Researcher: The target is the glyoxalase/fosfomycin resistance/dioxygenase domain-containing protein from Actinomycetes, and the binder is a 65-residue minibinder.
Target sequence: MSLRFLPYISFPGNAAEAMSHYHEIFGGDLQVLKYADTDTTGFPFTPSPEAVAHAQLEADGLLLSGGDAVGEDNPPLSSDVYSFLLSFDTTAEAEEMIGKFTSRGGEVTMPFEPAPWGDHYGQLTDRFGVVWAFDVPGGAG
Starting binder sequence: SERERKREILKEAAKIAAEIAIAFVKQKNEEEGIEEPNEEDKKEDARVFQRVFQQAIQIAFHQLQ

The two are predicted to dock like this:
């Protein structure tokens, strides 16, 4: 299969902070390109030099990109219409990742515990408003 | 280093993406007959630019690797 899925988040001005936060949680390689590092000749707007033109995080099992939305009244990162699922082989791995989120301002919205379909399942909202779900398939350690 | 190589590729991808997004906005305005953009036209130009730019960087980055 030659399909690739490349998710992108348009942040309301805090992409550098948010992507650094995800880098602390997920590890991997973070690249951040600010408009100060680019040639903006001919752009139909004047970007803040500190605004993120593009950031990408490459971690084991995860690709995430983003940048700062243009304009003044950008919407917050509400997860009313989307969320992300992290699947782990073991409950210990999932609990460790949940701890990284909650120690950094994440709020548990559904405790990570056995679910009716046999998995361990939980949810949290991170400090930027993004919803993350956590699953460990039934029978896993 | 590999990180340094990827950063240089990303900078080149951004240059390509900017050229593509600029051209796209110019073409859209020509097709719509916009010669003297008002404030709402400028906001729309910025939104269109960003939509193209954010995807074009990803495309160019993968092509340059």
């Amino acid at each position: 299969m030659s399909l690739r899925f490349l998710p992108y988040i348009s942040f309301p001005g805090n992409a550098a902070e948010a992507m650094s936060h995800y880098h602390e949680i997920f590890g991997g390689d973070l690249q951040v390109l600010k408009y100060a590092d680019t040639d903006t000749t001919g752009f139909p707007f004047t970007p803040s030099p500190e605004a993120v033109a593009h950031a990408q995080l490459e971690a084991d099992g995860l690709l995430l990109s983003g940048g700062d939305a243009v304009g003044e009244d950008n919407p917050p990162l509400s997860s009313d219409v989307y969320s992300f699922l992290l699947s782990f082989d073991t409950t210990a791995e999932a609990e460790e990742m949940i701890g990284k989120f909650t120690s950094r301002g994440g709020e548990v919205t559904m405790p990570f515990e056995p679910a009716p379909w046999g998995d361990h399942y939980g949810q949290l909202t991170d400090r930027f408003g993004v919803v993350w779900a956590f699953d460990v398939p039934g029978g896993a350690g | 280093s590999e990180r340094e190589r990827k950063r240089e590729i990303l900078k080149e991808a951004a240059k390509i993406a900017a050229e593509i997004a600029i051209a796209f906005v110019k073409q859209k305005n020509e097709e719509e007959g916009i010669e003297e953009p008002n404030e709402e036209d400028k906001k729309e130009d910025a939104r269109v630019f960003q939509r193209v730019f954010q995807q074009a960087i990803q495309i160019a980055f993968h092509q340059l690797q």

Modeller: Structures and binding verdicts alike come from computed predictions of the interface, not from measurements.

Researcher: Trial 1 makes two swaps in the binder's helix 1, R3→W + L10→I. How does the pair compare with the starting design?

Modeller: It comes out level in silico, so the starting design stays the reference. R3 forms a salt bridge with target D29 and hydrogen-bonds to the backbone of L30. W3 keeps the L30 bond and lies against Q31, but gives up the salt bridge. At position 10, leucine touches target L33 and H54, while isoleucine touches Q31, L33 and Q56. One plausible reading is that new apolar contact offsets the lost charge pairing.

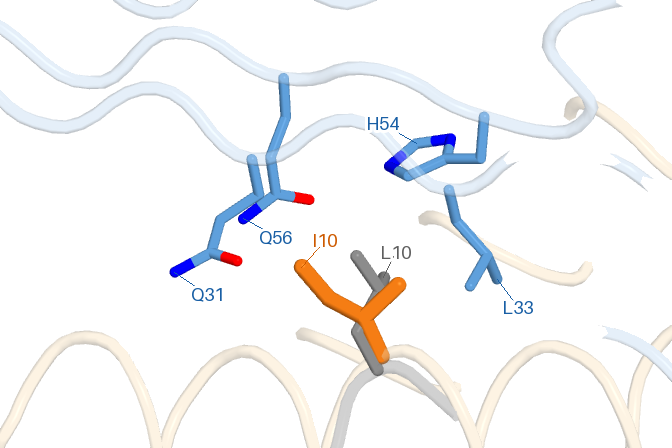
Close-up of L10→I, with the old side chain gray, the new one orange, and target residues Q31, L33, H54 and Q56 blue. Only one of the repeated predictions is pictured each time, with dashes for its possible hydrogen bonds; the text counts only contacts that most of the models share.

Researcher: Trial 2 pairs I22→K, late in helix 1, with H62→Q, near the end of helix 2. What do they do?

Modeller: The calculation sees no real difference, and neither swap is carried forward. I22 rests against target G42. K22 still does, and its side chain adds a hydrogen bond to the backbone of T41. Both H62 and Q62 hydrogen-bond to target R4. The likely reason for the tie is that the original contacts survive both changes.

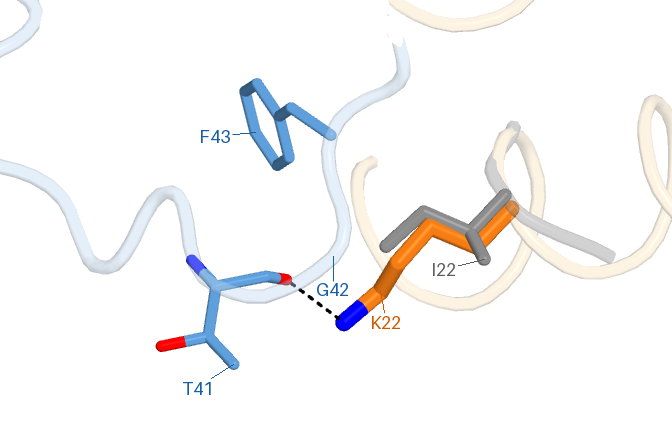
Close-up of I22→K, with target residues T41, G42 and F43.

Researcher: Trial 3 returns to position 22 with a single swap, I22→M. Does the longer, flexible apolar side chain matter?

Modeller: It is predicted to be neutral, and I22 stays. Methionine meets target G42 just as isoleucine does. Glycine has no side chain to grip, which may be why the residue facing it matters so little.

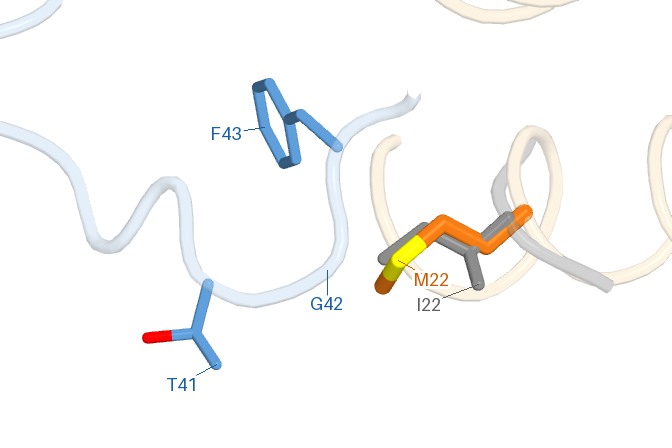
Close-up of I22→M, with target residues T41, G42 and F43.

Researcher: Trial 4 combines R3→H in helix 1 with F53→Y + Q55→R in helix 2. What is the verdict?

Modeller: The trio outperforms the reference in silico and becomes the new reference, so H3, Y53 and R55 are carried forward. H3 trades arginine's salt bridge with target D29 for hydrogen bonds to D29 and Q31. F53 has only slight contact with the target, whereas Y53 lies against Y35 and F43. R55, like Q55, has no steady contact here. The added aromatic contact at 53 may help, but the trial can't divide the credit among three swaps.

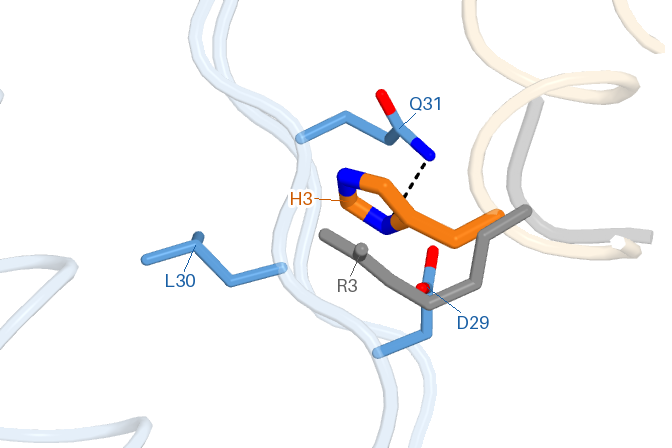
Close-up of R3→H, with target residues D29, L30 and Q31.

Researcher: Trial 5 makes three swaps in helix 2: D45→T + F49→N + F61→I. How do they fare against the new reference?

Modeller: They are disfavored by the calculation, and the reference stands. F49 sits against target F43, P44 and F45. N49 keeps only P44, with a hydrogen bond to its backbone. T45 loses D45's contact with P44, and residue 61 shifts from Q56 to H54. Trading a large aromatic for a small polar side chain beside two target phenylalanines is a likely cost, though the other two swaps may share the blame.

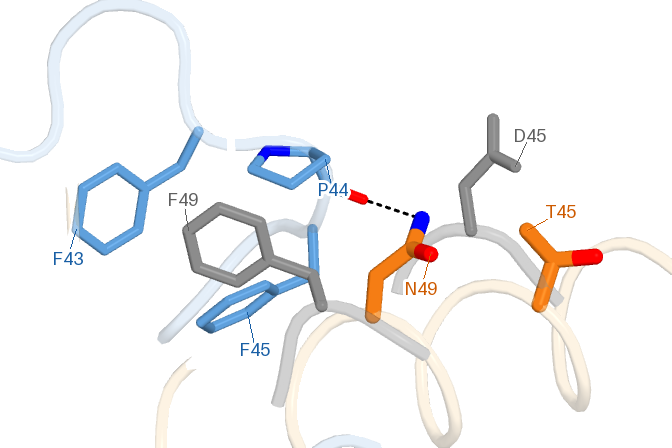
Close-up of F49→N and D45→T, with target residues F43, P44 and F45.

Researcher: Trial 6 is K11→M alone, in helix 1. What does losing that positive charge do?

Modeller: Nothing noticeable is predicted, so K11 remains. Lysine only grazes target L33, and methionine only grazes L33 and D37. With so little contact either way, this position probably has little say in the interface.

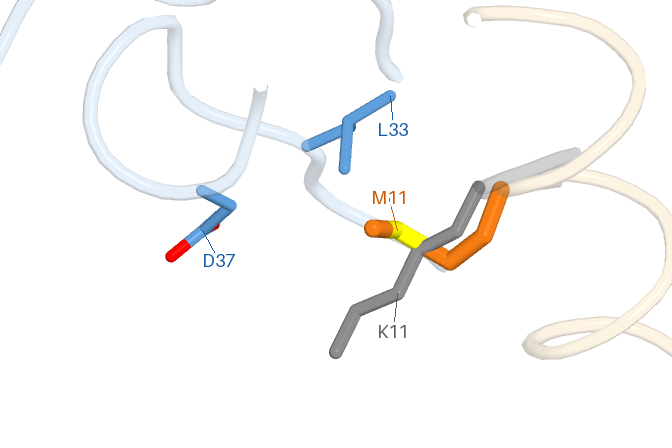
Close-up of K11→M, with target residues L33 and D37.

Researcher: Trial 7 joins H3→E in helix 1 to Q58→H in helix 2. Is the pair tolerated?

Modeller: It underperforms in silico, and H3 and Q58 stay. H3 hydrogen-bonds to target D29 and Q31. E3 loses those bonds and places a negative charge near D29, which is also negative. H58 gives up Q58's hydrogen bond to the backbone of L6 but gains contact with L6 and H54. Repulsion between like charges at position 3 is a reasonable suspect, although the pair was only judged together.

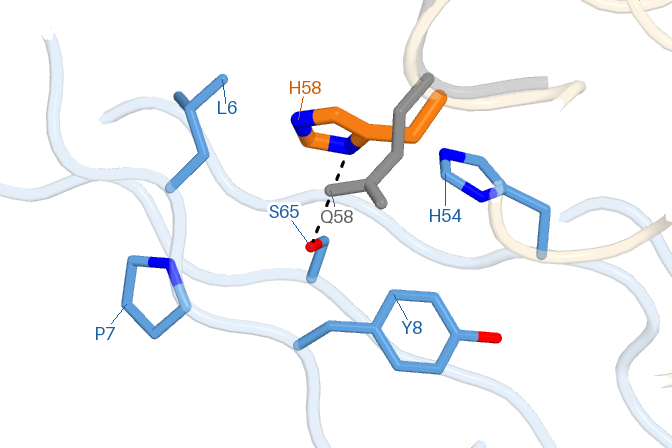
Close-up of Q58→H, with target residues L6, P7, Y8, H54 and S65.

Researcher: Trial 8 alters three helix 1 positions: R7→M + A14→R + A18→R. What is the result?

Modeller: The trio is predicted to destabilize the complex relative to the reference, and none of it is kept. R7 forms a salt bridge with target D37 and hydrogen-bonds to the backbone of V32; M7 has neither and rests on Q31 instead. R14 gains a hydrogen bond to the backbone of D37, and R18 gains a salt bridge with D39. Those new polar contacts evidently don't rescue the set. Losing the charge pairing at R7 may weigh against it, but the bulk added at 14 and 18 can't be ruled out.

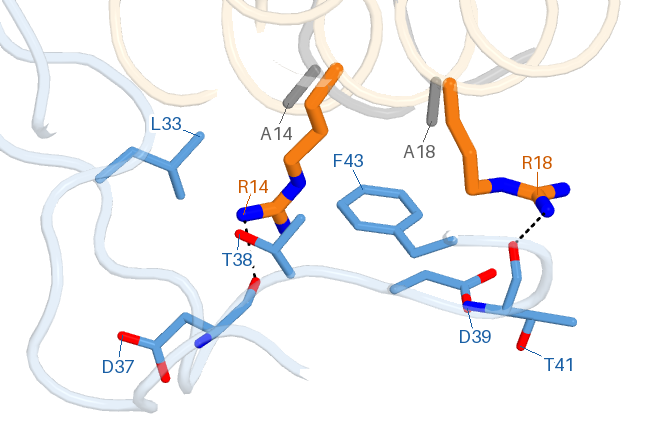
Close-up of A18→R and A14→R, with target residues L33, D37, T38, D39, T41 and F43.

Researcher: Trial 9 makes two helix 2 swaps, Q50→A + H62→L. Both replace polar side chains with apolar ones. What follows?

Modeller: The pair is favored by the calculation, and A50 and L62 join the reference. On paper it loses contacts. Q50 hydrogen-bonds to the backbone of target D68 and touches A69 and V70, while A50 keeps only V70. H62 lies against R4, while L62 merely grazes L6. Elsewhere, Q54 gains a hydrogen bond to target Y35. A small apolar residue may simply suit V70 better, but the contacts don't settle why the pair gains.

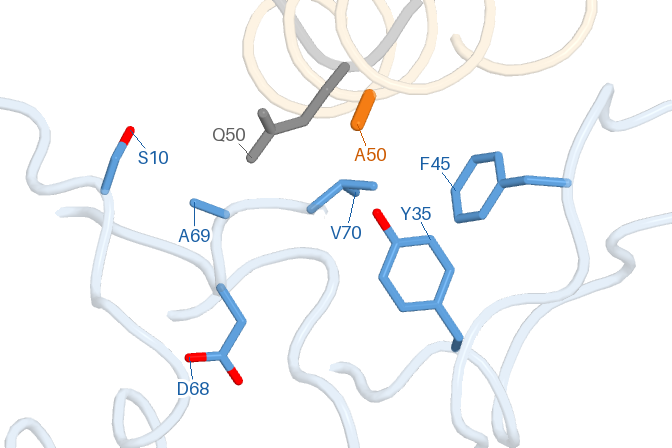
Close-up of Q50→A, with target residues S10, Y35, F45, D68, A69 and V70.

Researcher: Trial 10 takes that reference and makes Q54→E + R55→M, neighbors in helix 2. How does it compare?

Modeller: It is disfavored, so Q54 and R55 stay. Q54 hydrogen-bonds to target Y8 and Y35 and to the backbone of D68. E54 keeps only the bond to Y8. At 55, both arginine and methionine lie against Y8. The lost hydrogen bonds at 54 are the clearest change and a likely cause, though the loss of R55's positive charge could also contribute.

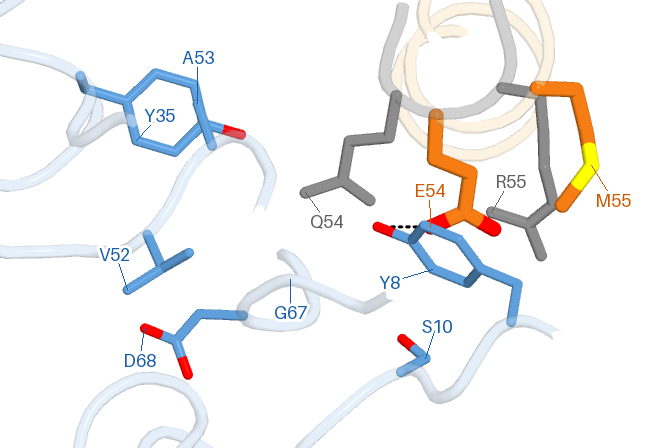
Close-up of Q54→E and R55→M, with target residues Y8, S10, Y35, V52, A53, G67 and D68.

Researcher: Trial 11 pairs two conservative helix 2 swaps, F49→Y + I57→V. Do such small changes register?

Modeller: Yes: the pair falls far below the reference in silico, and both are dropped. Yet Y49 touches the same target residues as F49, namely F43, P44 and F45, and V57 stays against H54 as I57 does. Q54 loses its hydrogen bond to Y8. The contacts don't account for so large a drop. Tyrosine's extra polar group in an apolar patch is one possible factor.

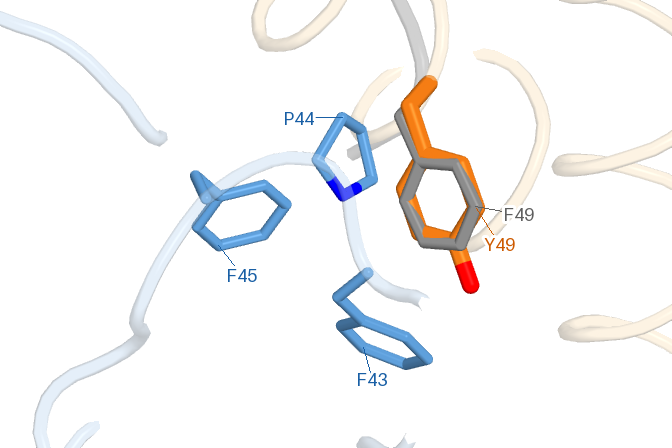
Close-up of F49→Y, with target residues F43, P44 and F45.

Researcher: Trial 12 combines H3→R, which restores the starting residue, with Q54→L. What does the prediction say?

Modeller: It underperforms, leaving H3 and Q54 in place. R3 recovers the salt bridge with target D29 and the hydrogen bond to the backbone of L30. L54, however, loses the hydrogen bonds to Y8, Y35 and the backbone of D68, keeping contact with A53. An apolar side chain can't replace glutamine's polar bonds, which probably outweighs the gain at position 3, though the two swaps remain unseparated.

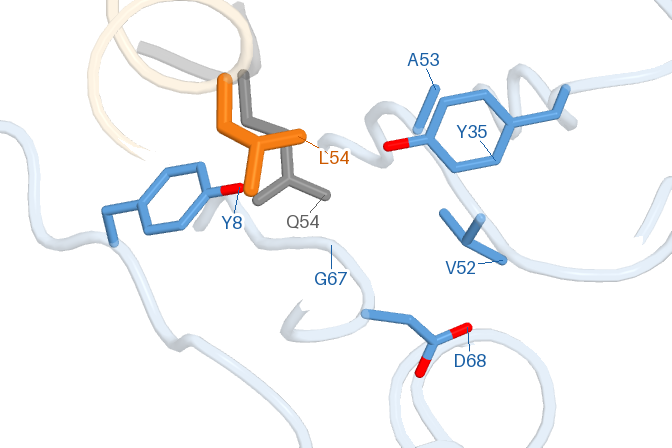
Close-up of Q54→L, with target residues Y8, Y35, V52, A53, G67 and D68.

Researcher: Trial 13 is a single swap, F61→Y, near the end of helix 2. Does the added hydroxyl change anything?

Modeller: The two are predicted to be equivalent, so F61 stays. Phenylalanine lies against target Q56. Tyrosine does the same and adds a hydrogen bond to it. The shared aromatic contact may be what counts here, with the extra bond adding little.

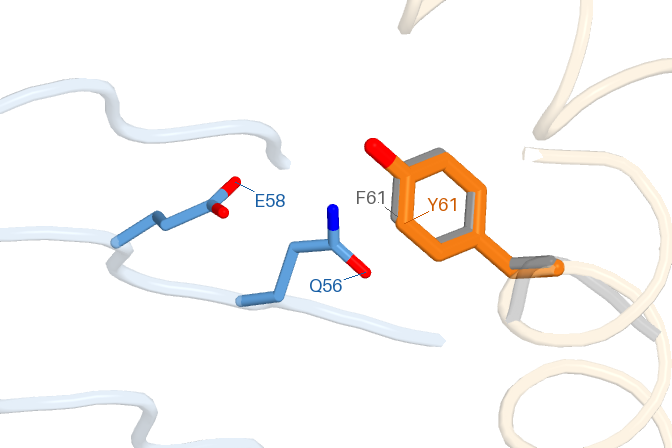
Close-up of F61→Y, with target residues Q56 and E58.

Researcher: Trial 14 changes one helix 2 residue, Q58→L. How does an apolar side chain do there?

Modeller: It is predicted to stabilize the complex, and L58 enters the reference. Q58 has only light contact with its surroundings, including target L6, Y8 and H54. L58 settles firmly against those three. Because this is the only swap, the gain belongs to it, and better apolar contact is the natural inference.

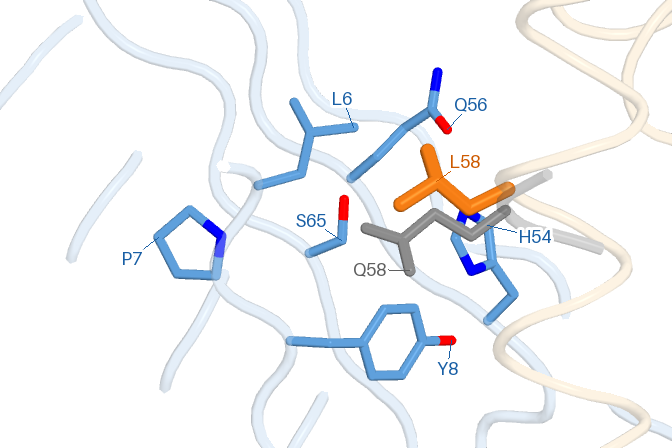
Close-up of Q58→L, with target residues L6, P7, Y8, H54, Q56 and S65.

Researcher: Trial 15 puts larger side chains in both helices, K6→Y + A50→M. What is the outcome?

Modeller: The calculation disfavors it, and K6 and A50 are retained. K6 forms a salt bridge with target E58, while Y6 only skims D29, Q31 and E58. M50 keeps A50's contact with V70 and adds F45, so it gains contact without a net benefit for the pair. Loss of the charge pairing at K6 is a likely contributor, but crowding by M50 could be another.

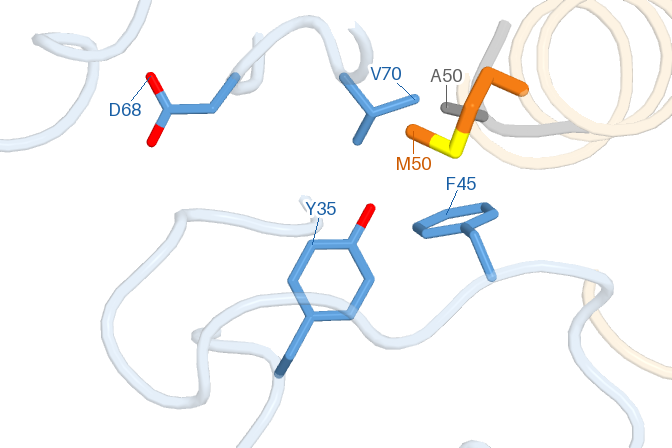
Close-up of A50→M, with target residues Y35, F45, D68 and V70.

Researcher: Trial 16 makes two modest swaps, L10→V in helix 1 + K43→R in helix 2. Are they interchangeable with the originals?

Modeller: Not as a pair: they underperform the reference and are set aside. L10 lies against target Q31 and Q56; the shorter V10 meets Q31 and L33. Neither K43 nor R43 shows a steady contact in this comparison. L58 also loses its contact with Y8. The smaller side chain at 10 may fill the site less well, but the evidence is thin.

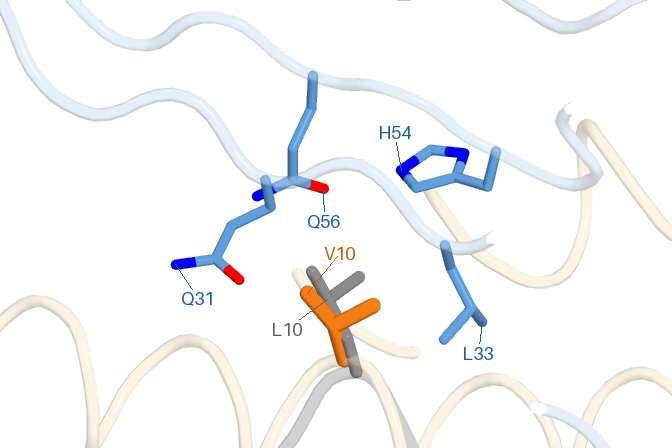
Close-up of L10→V, with target residues Q31, L33, H54 and Q56.

Researcher: Trial 17 revisits position 58 alone, with L58→T. What does the smaller, more polar residue do?

Modeller: It is predicted to destabilize the complex, so L58 stays. Leucine's firm contact with target L6, Y8 and H54 fades to light touches with threonine. Q54 next door also loses contacts with A53 and G67. As a lone swap, this fits the inference that position 58 needs apolar bulk.

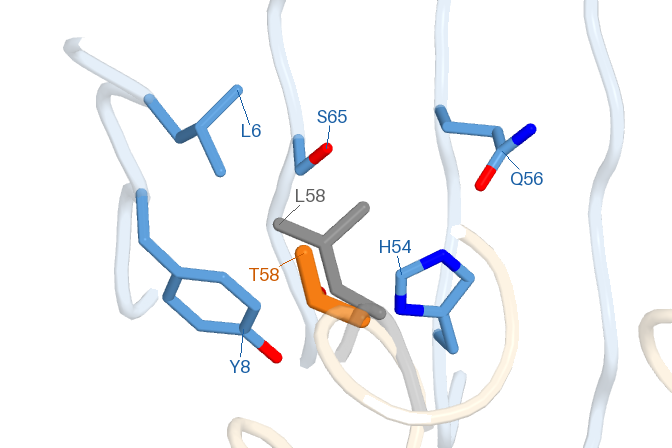
Close-up of L58→T, with target residues L6, Y8, H54, Q56 and S65.

Researcher: Trial 18 makes three swaps: L10→M in helix 1 and Y53→W + Q54→V in helix 2. How does the set perform?

Modeller: Far worse than the reference in silico, so none is kept. M10 holds L10's contacts and adds target H54. W53 stays against F43 but leaves Y35 for A53. V54 touches Y8 but loses Q54's hydrogen bonds to Y35 and to the backbones of A53 and D68. Removing those polar bonds is a plausible main cost, though the larger ring at 53 may also fit poorly.

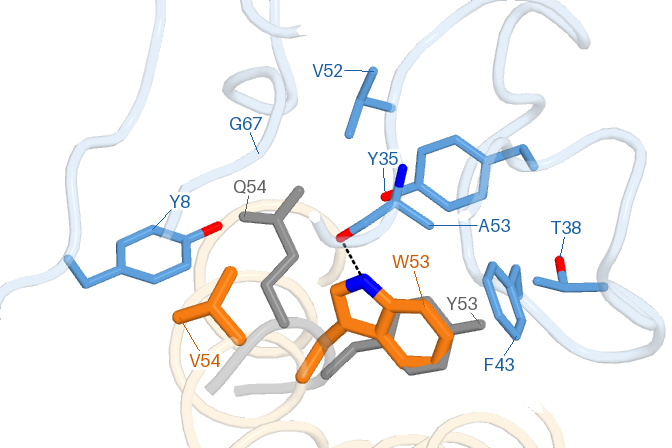
Close-up of Q54→V and Y53→W, with target residues Y8, Y35, T38, F43, V52, A53 and G67.

Researcher: Trial 19 pairs F24→A in helix 1 with R51→Y in helix 2. Neither original residue has a steady target contact. Does the pair matter?

Modeller: It does: the pair outperforms the reference, and A24 and Y51 are carried forward. The new residues don't touch the target steadily either, so interface contacts can't explain the gain. An effect within the binder itself is possible, but nothing here shows one.

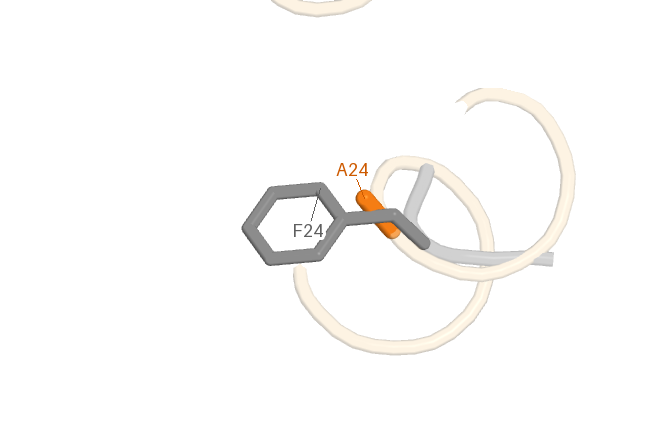
Close-up of F24→A, with no target residue near enough to be drawn.

Researcher: Which design is the overall best, and how far has it moved from the start?

Modeller: The best is the reference after trial 19. It is predicted to be far better than the starting design and carries R3→H, F24→A, Q50→A, R51→Y, F53→Y, Q55→R, Q58→L and H62→L.
Final binder sequence: SEHERKREILKEAAKIAAEIAIAAVKQKNEEEGIEEPNEEDKKEDARVFAYVYQRAILIAFLQLQ

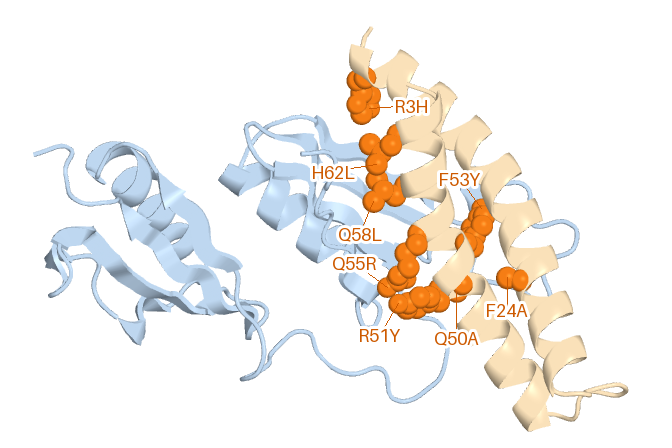
The whole final complex, with the target pale blue, the binder pale orange, and the side chains that differ from the start shown as orange spheres.

Researcher: So what does this target want from a binder?

Modeller: The clearest lesson is at position 58, where single swaps point the same way twice. The predictions favor leucine against target L6, Y8 and H54, over both glutamine and threonine.

Nearby, they favor a neutral, polar glutamine at 54, bonding to the backbones of A53 and D68. Glutamate, leucine and valine there all appear in losing sets, though never alone. At 49, phenylalanine suits the target's F43, P44 and F45; asparagine and even tyrosine appear in sets that lose. Tyrosine at 53 comes with a gain and tryptophan with a large loss, again in company. A small alanine at 50 looks preferable to glutamine or methionine, with the same caution.

In helix 1, the predictions favor matching the target's acidic residues: K6 with E58, R7 with D37, and histidine at 3 beside D29. Avoid an acid at 3. Leucine at 10 is a sound default, though isoleucine is tolerated in one pair.

Some positions are forgiving. Position 22 accepts isoleucine, methionine or lysine, position 11 accepts lysine or methionine, and 61 accepts either phenylalanine or tyrosine. More contacts don't guarantee a better prediction, and the gain from A24 and Y51 remains unexplained.